Side chains of a helical minibinder against AP complex subunit sigma

A phenylalanine stood out on the target surface, its aromatic ring neighboured by a leucine, an isoleucine and several acidic side chains. It belonged to AP complex subunit sigma from Bilateria, the small subunit of an adaptor complex that sorts membrane cargo.

The target sequence was: MIKAILIFNNHGKPRLSKFYEHYSEDTEQQIIRETFHLVSKRDENVCNFLEGGMLIGGSDNKLIYRHYATLYFVFCVDSSESELGILDLIQVFVETLDKCFENVCELDLIFHVDKVHNILAEMVMGGMVLETNMNEIITQVDAQNKMEKSEVRIFDHENSQSPSYI

The starting design, a 67-residue minibinder with two helices, was: NFMRRLERFFRRFEAYLRRIEAKAAAAGGSEEALEEVEELLEELEQDLIRFLERFIRDYRAYLARHQ

Structure prediction before any mutation:
């Protein structure tokens, strides 16, 4: 079971937090701080798995993460999840974000966090992995995006003036 | 092609810069609001650098394949 999914920048600022178990807001904030502390100290050792911390772990919970330039993608899971399977799932999630945002960057996560949650919801429900096929995830996300656009028109009235600095 | 990637990125970059400028104009001298604006500008800078590094790397790989 996936217990939580957390995204941090290199400074420890959370960019996404999803908990699949109920915690108080104060406990969630403590988990977020502890998790960043644990993964940021270990990045130099090229280790992608950690034992769980005191707040989110017992001895059976694991922190599985990948570091992509300025972002840490951290999954807290129990012992029922394959470590390599979760590393692959993280890779699929990041590649899906990169495809959907067309070269994903940190500001995409800041300004469009709801879209990131929608992508994650196609992959994980209730801590259970739903889908690991990137093409299927993108298909479901694109179907949802089309439905949202048909309900709300999006206008772009300041288009190709940007190239002046190229 | 490479020019389309560049155009799409700078369209997003401009949109995000406009949103940051709006936050700065609305800040009214608040230290908390100005600190948020500075954080966003730092993230914008890092996003630009990473995009350009990836773009140039890919362009060099493209040129190498075409000899």
């Amino acid at each position: 079971m996936i217990k939580a999914i957390l995204i941090f920048n290199n400074h420890g600022k959370p960019r996404l937090s999803k908990f699949y178990e109920h915690y108080s807001e104060d406990t969630e904030q403590q988990i977020i701080r502890e998790t960043f502390h644990l993964v940021s100290k270990r990045d130099e050792n090229v280790c992608n798995f950690l034992e769980g911390g005191m707040l989110i772990g017992g001895s059976d919970n694991k922190l599985i993460y990948r570091h992509y330039a300025t972002l840490y993608f951290v999954f807290c899971v129990d012992s029922s999840e394959s470590e390599l399977g979760i590393l692959d799932l993280i890779q699929v999630f990041v590649e899906t974000l990169d495809k959907c945002f067309e070269n994903v960057c940190e500001l995409d996560l800041i300004f469009h966090v709801d879209k990131v949650h929608n992508i994650l919801a196609e992959m994980v429900m209730g801590g259970m992995v739903l889908e690991t096929n990137m093409n299927e995830i993108i298909t479901q996300v694109d179907a949802q995006n089309k439905m949202e656009k048909s309900e709300v028109r999006i206008f772009d009235h300041e288009n190709s003036q940007s190239p002046s600095y190229i | 092609n490479f020019m389309r990637r560049l155009e799409r990125f700078f369209r997003r970059f401009e949109a995000y810069l406009r949103r940051i400028e709006a936050k700065a104009a609305a800040a009214g001298g608040s230290e908390e609001a100005l600190e948020e604006v500075e954080e966003l500008l730092e993230e914008l800078e890092q996003d630009l650098i990473r995009f350009l590094e990836r773009f140039i790397r890919d362009y060099r790989a493209y040129l190498a394949r075409h000899q």

All structures and binding outcomes here came from computation, and none was measured. Each variant was made by substitution in the best binder so far, called the parent, and compared with it.

The first variant changed Arg19 to Tyr in helix 1. The starting design had no reliable placement on the target, so its contacts were unknown. The variant was predicted to bind about as well as the parent. It too lacked a dependable pose, and the aromatic ring was not kept.

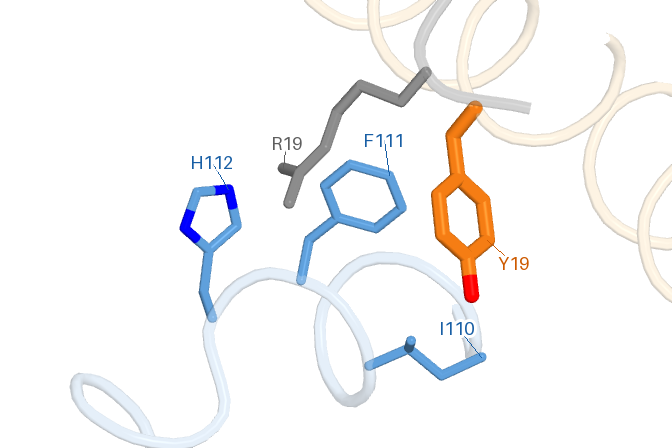
Arg19 to Tyr is shown with target Ile110, Phe111 and His112, the old side chain in gray, the new in orange and the target's residues in blue. These views use one predicted model apiece and draw its polar contacts as dashes; the text goes by what most predictions agree on, which may be fewer bonds.

Next came Arg8 to Met in helix 1 with Glu39 to Ile in helix 2, neither residue having known partners. With these substitutions, binding was expected to decrease relative to the parent. Trading charges for hydrophobic side chains gave no settled pose, so contacts could not explain the loss.

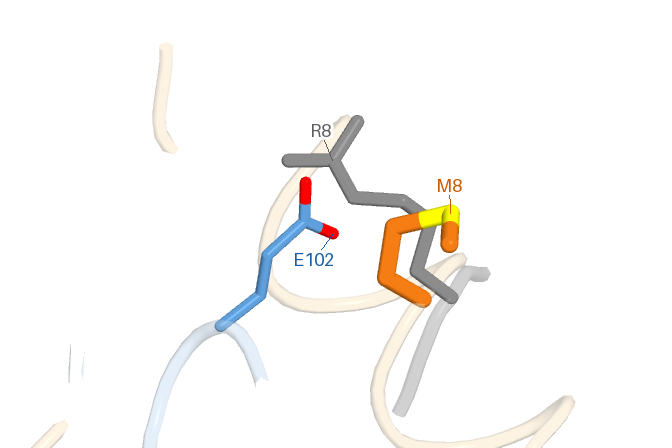
Arg8 to Met is shown with target Glu102.

Arg18 to Asp reversed a charge in helix 1, and Leu44 to Lys added one in helix 2. Their predicted effect was to weaken binding. The binder's position stayed uncertain, and neither substitution could be blamed alone.

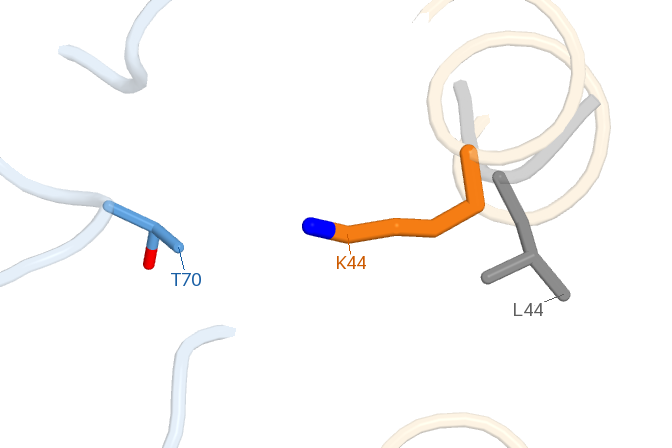
Leu44 to Lys is shown with target Thr70, the old binder laid onto the new pose.

Arg54 to His put a shorter, mostly neutral side chain in helix 2. This variant was modelled to bind about as avidly as the parent. No trustworthy contacts emerged, and Arg54 stayed.

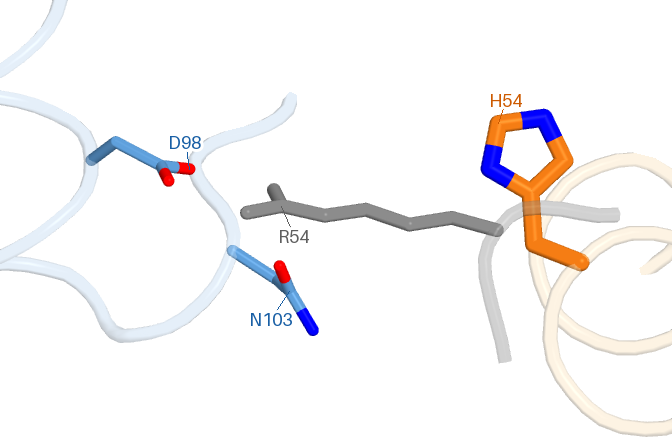
Arg54 to His is shown with target Asp98 and Asn103.

Phe10 to Trp and Leu40 to Phe enlarged a hydrophobic side chain on each helix. With both in place, binding was expected to fall below that of the parent, still the starting design. The pose remained unresolved, as did the cause.

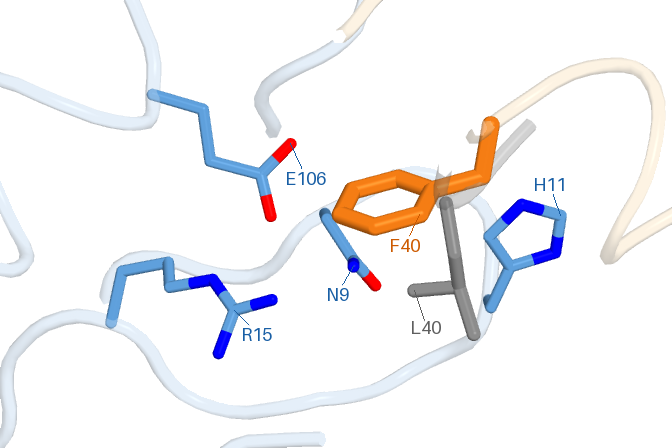
Leu40 to Phe is shown with target Asn9, His11, Arg15 and Glu106, the old binder laid onto the new pose.

Arg12 to Lys and Phe13 to Met altered neighbours in helix 1 that had no assignable contacts. Their predicted effect was to strengthen binding greatly, and this variant became the parent. The binder now took a well-defined pose. Its Lys12 hydrogen-bonded to the backbone of target Phe101, Glu102 and Asn103, and lay against target Asp108 in a salt bridge, while its Met13 rested on target Leu107. Lysine's compact charged tip may have suited this cluster of oxygens, or flexible methionine may have fitted where a ring could not. The contributions were not separable.

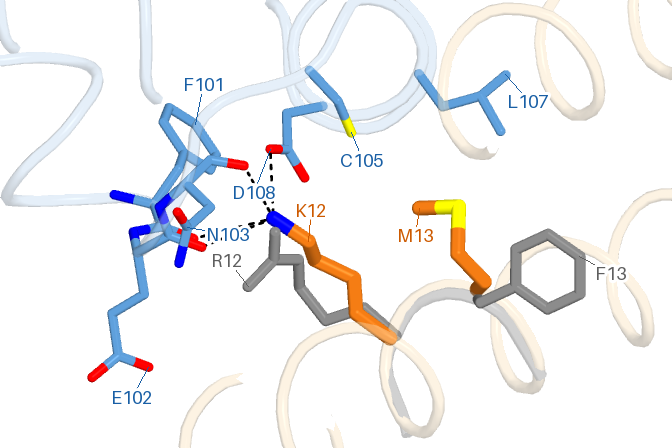
Arg12 to Lys and Phe13 to Met are shown with target Phe101, Glu102, Asn103, Cys105, Leu107 and Asp108.

Met13 to Leu was then paired with Asp47 to Lys in helix 2. Met13 had touched target Leu107, while Asp47 had lain against target Cys105 and Glu106 and hydrogen-bonded to the backbone of Glu106 and Leu107. The variant was predicted to bind far less avidly than the parent, and the defined pose was lost. Although lysine removed a like-charge pairing with target Glu106, it could not accept hydrogen bonds from backbone amides. That was a plausible cause, though this pair alone could not establish it.

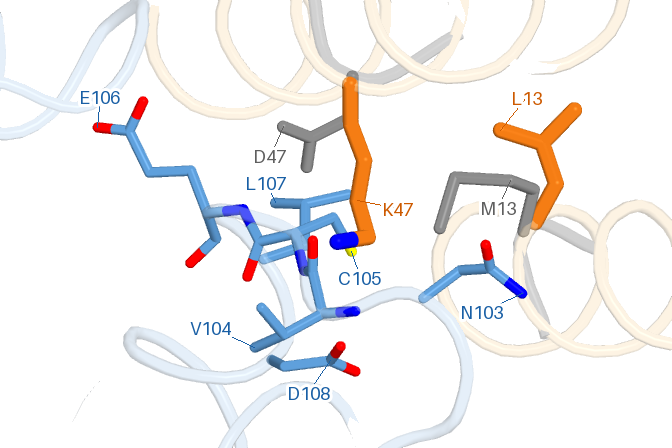
Asp47 to Lys and Met13 to Leu are shown with target Asn103 through Asp108, the variant laid onto the earlier design's pose.

Tyr16 to Leu changed a helix 1 residue that had packed against target Leu107, Asp108, Phe111 and His112, with hydrogen bonds to Asp108 and His112. With leucine there, binding was expected to drop sharply relative to the parent. No reliable pose remained. This single substitution suggested that hydrophobicity was not enough, and that the site needed tyrosine's broad ring, its hydroxyl or both.

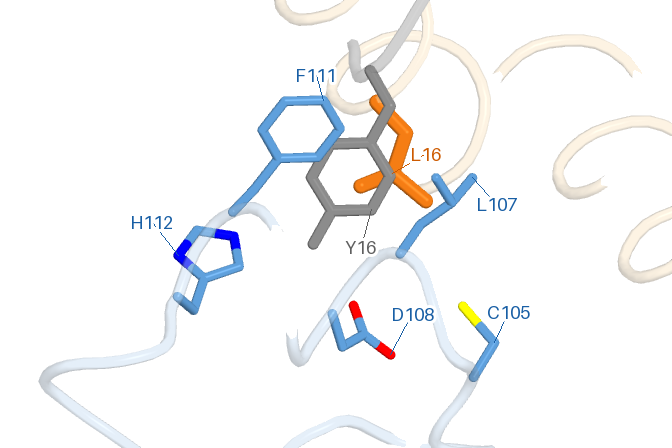
Tyr16 to Leu is shown with target Cys105, Leu107, Asp108, Phe111 and His112.

Lys12 to Arg and Tyr16 to Glu replaced the helix 1 residues that shared target Asp108 as a partner. Their computed effect was to weaken binding severely. The binder could no longer be placed with confidence. Glutamate probably suffered from lacking a ring and bringing negative charge toward target Asp108, so the result did not reveal the cost of arginine itself.

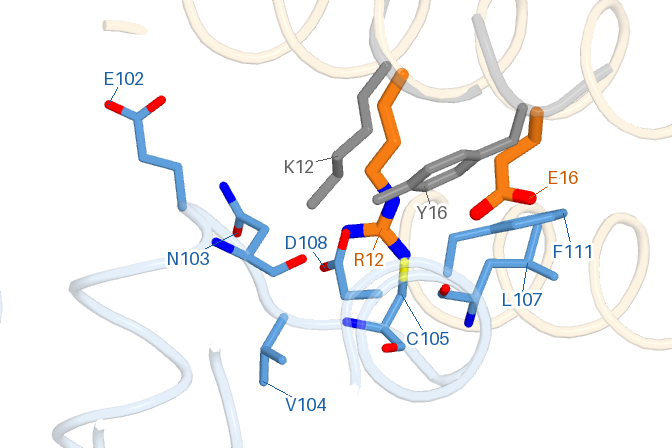
Tyr16 to Glu and Lys12 to Arg are shown with target residues including Glu102, Asn103, Asp108 and Phe111, the variant laid onto the earlier design's pose.

Glu43 to Ile followed in helix 2. The glutamate had made a hydrogen bond to target Asn9 and a salt bridge to target Arg15, while pressing against target Leu107, Ile110 and the similarly charged Glu106. The variant was predicted to bind more avidly than the parent, and it replaced that parent. Ile43 kept the packing on Glu106, Leu107 and Ile110 without the polar links, and binder Met13 eased off target Leu107. Relief of charge repulsion and a better hydrophobic match apparently outweighed the lost salt bridge.

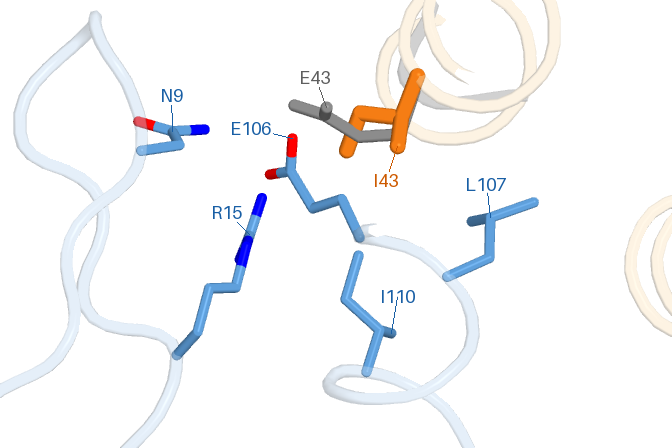
Glu43 to Ile is shown with target Asn9, Arg15, Glu106, Leu107 and Ile110.

Tyr16 to Ile came with Leu40 to Asn. Tyr16 had held its network around target Asp108 and His112, and Leu40, in helix 2, had covered target Ile110 and Phe111. With this pair, binding was expected to decrease greatly from the parent's level. Ile16 touched only target Leu107 and Phe111, with no hydrogen bonds, and Asn40 reached only Phe111. Binder Phe9 left target Cys105, and new contacts from binder Arg19, Asp47 and Arg50 did not compensate. The missing tyrosine probably mattered again, though a polar amide on a hydrophobic patch may have added to the loss.

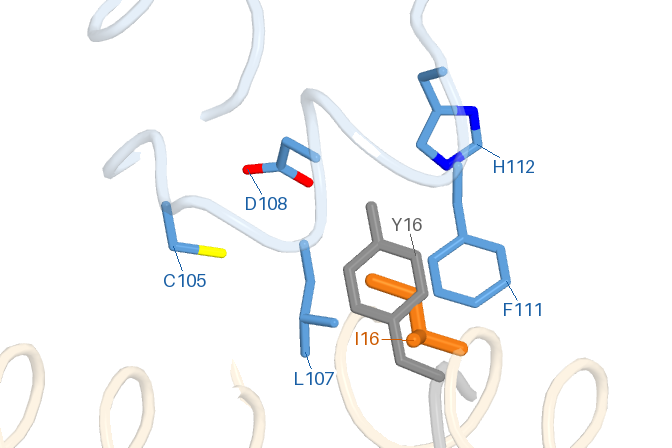
Tyr16 to Ile is shown with target Cys105, Leu107, Asp108, Phe111 and His112.

Met13 to Leu was also made alone, in a parent whose methionine only grazed target Cys105 and Leu107. Its predicted effect was to leave binding about as it was, and Met13 stayed. Leu13 just brushed target Leu107. This tolerance pointed to Asp47 to Lys as the likelier cause of the earlier paired loss, although the parent had changed since.

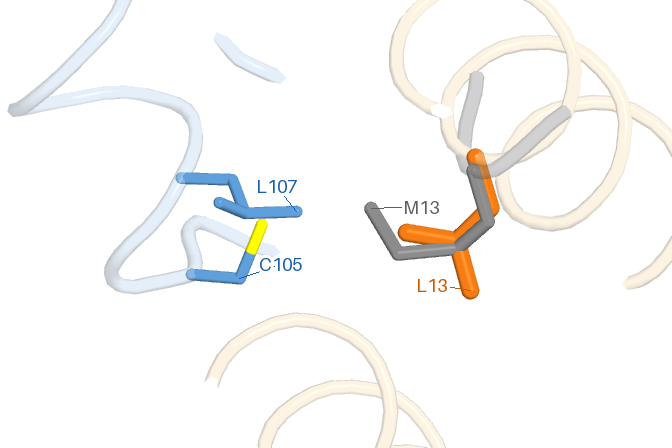
Met13 to Leu is shown with target Cys105 and Leu107.

Arg19 to Leu was combined with Asp47 to His. Arg19 had leaned on target Phe111, and Asp47 had bonded to the backbone of target Glu106 and Leu107. The variant was modelled to bind less avidly than the parent. Leu19 still met Phe111, as binder Lys23 now did, but His47, while touching target Cys105, bonded instead to the backbone of target Asn103. Binder Arg5 lost its hydrogen bond to Asn103, and binder Phe9 left Asn103 and Cys105. Disruption along this target loop seemed the likeliest reason, though it was not isolated.

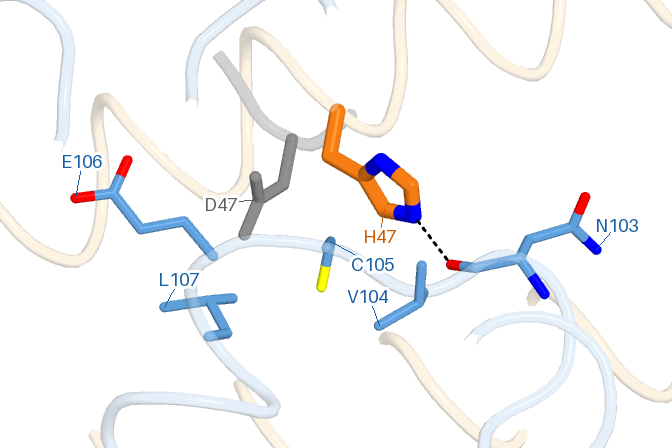
Asp47 to His is shown with target Asn103 through Leu107.

Leu44 to Ala and Arg50 to Ala shortened helix 2 side chains that had contacted target Leu107 and Thr70, respectively. With both trimmed, binding was expected to stay roughly level with the parent, which was retained. Ala44 scarcely reached Leu107, and Ala50 sat against target Ala69. The original contacts therefore appeared to contribute little.

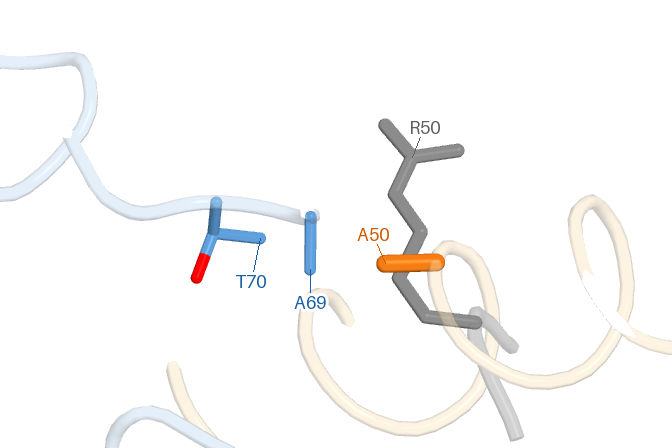
Arg50 to Ala is shown with target Ala69 and Thr70.

Lys23 to Met in helix 1 accompanied Leu44 to Ser. Lys23 had skimmed target Phe111, and Leu44 had rested on target Leu107. The computed effect was to leave binding essentially unchanged, and neither substitution was kept. Met23 and Ser44 made only glancing contact with the same partners, while binder Met13 and Ile20 settled onto target Leu107 and Phe111, respectively. That packing may have offset the smaller side chain at position 44.

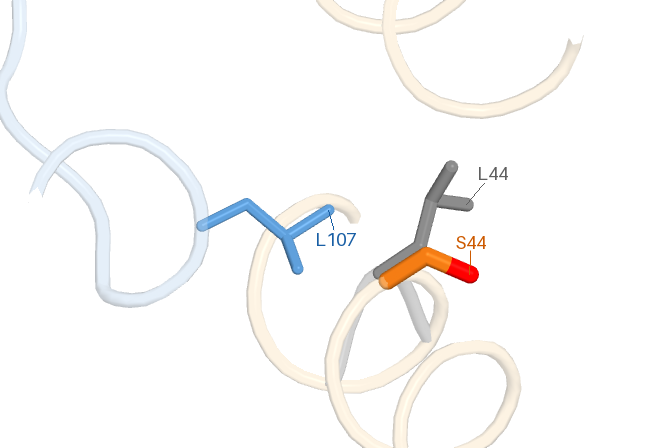
Leu44 to Ser is shown with target Leu107.

Asp47 to Phe and Arg54 to Ile made two charged helix 2 positions hydrophobic. Asp47 had engaged the backbone of target Glu106 and Leu107, and Arg54 had formed a salt bridge with target Asp98. The variant was predicted to bind less avidly than the parent. Phe47 touched only target Cys105, and Ile54 found no lasting partner. As in the His47 variant, binder Lys23 gained target Phe111 while binder Arg5 and Phe9 lost loop contacts. The repetition suggested that a bulky ring fitted poorly at position 47, though the missing salt bridge may also have counted.

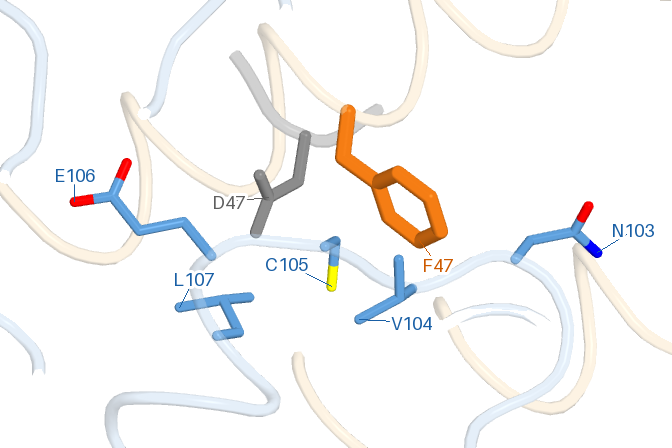
Asp47 to Phe is shown with target Asn103 through Leu107.

The best design overall carried Arg12 to Lys, Phe13 to Met and Glu43 to Ile, and was predicted to bind far better than the start. Its sequence was: NFMRRLERFFRKMEAYLRRIEAKAAAAGGSEEALEEVEELLEILEQDLIRFLERFIRDYRAYLARHQ

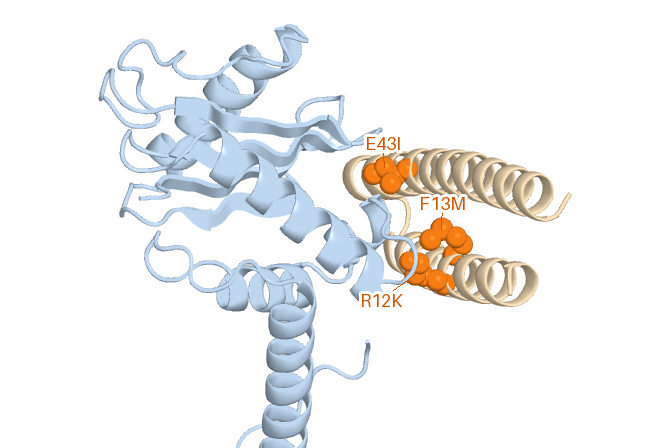
The whole final complex is shown with the target in pale blue, the binder in pale orange and the side chains that differ from the start as orange spheres.

On binder helix 1, the predictions favored tyrosine at 16, with its ring on target Leu107 and Phe111 and its hydroxyl toward target Asp108 and His112. They also favored lysine at 12, linking Asp108 to the target backbone, although it was never tested alone. On helix 2, they favored hydrophobic isoleucine at 43 and a small hydrogen-bond acceptor, aspartate, at 47. Binder Leu40 covered target Ile110 and Phe111, but the evidence at 40 and 47 came only from paired substitutions.

Around this core, binder Arg5, Phe9 and Phe51 met target Asn103, while binder Arg8 and Arg54 paired with target Glu102 and Asp98. Binder position 13 accepted methionine or leucine, and 23, 44 and 50 tolerated change in the well-defined pose. The predictions argued against aliphatic or acidic residues at 16, a negative charge at 43 beside target Glu106 and, less certainly, bulky or positive residues at 47 and a polar one at 40.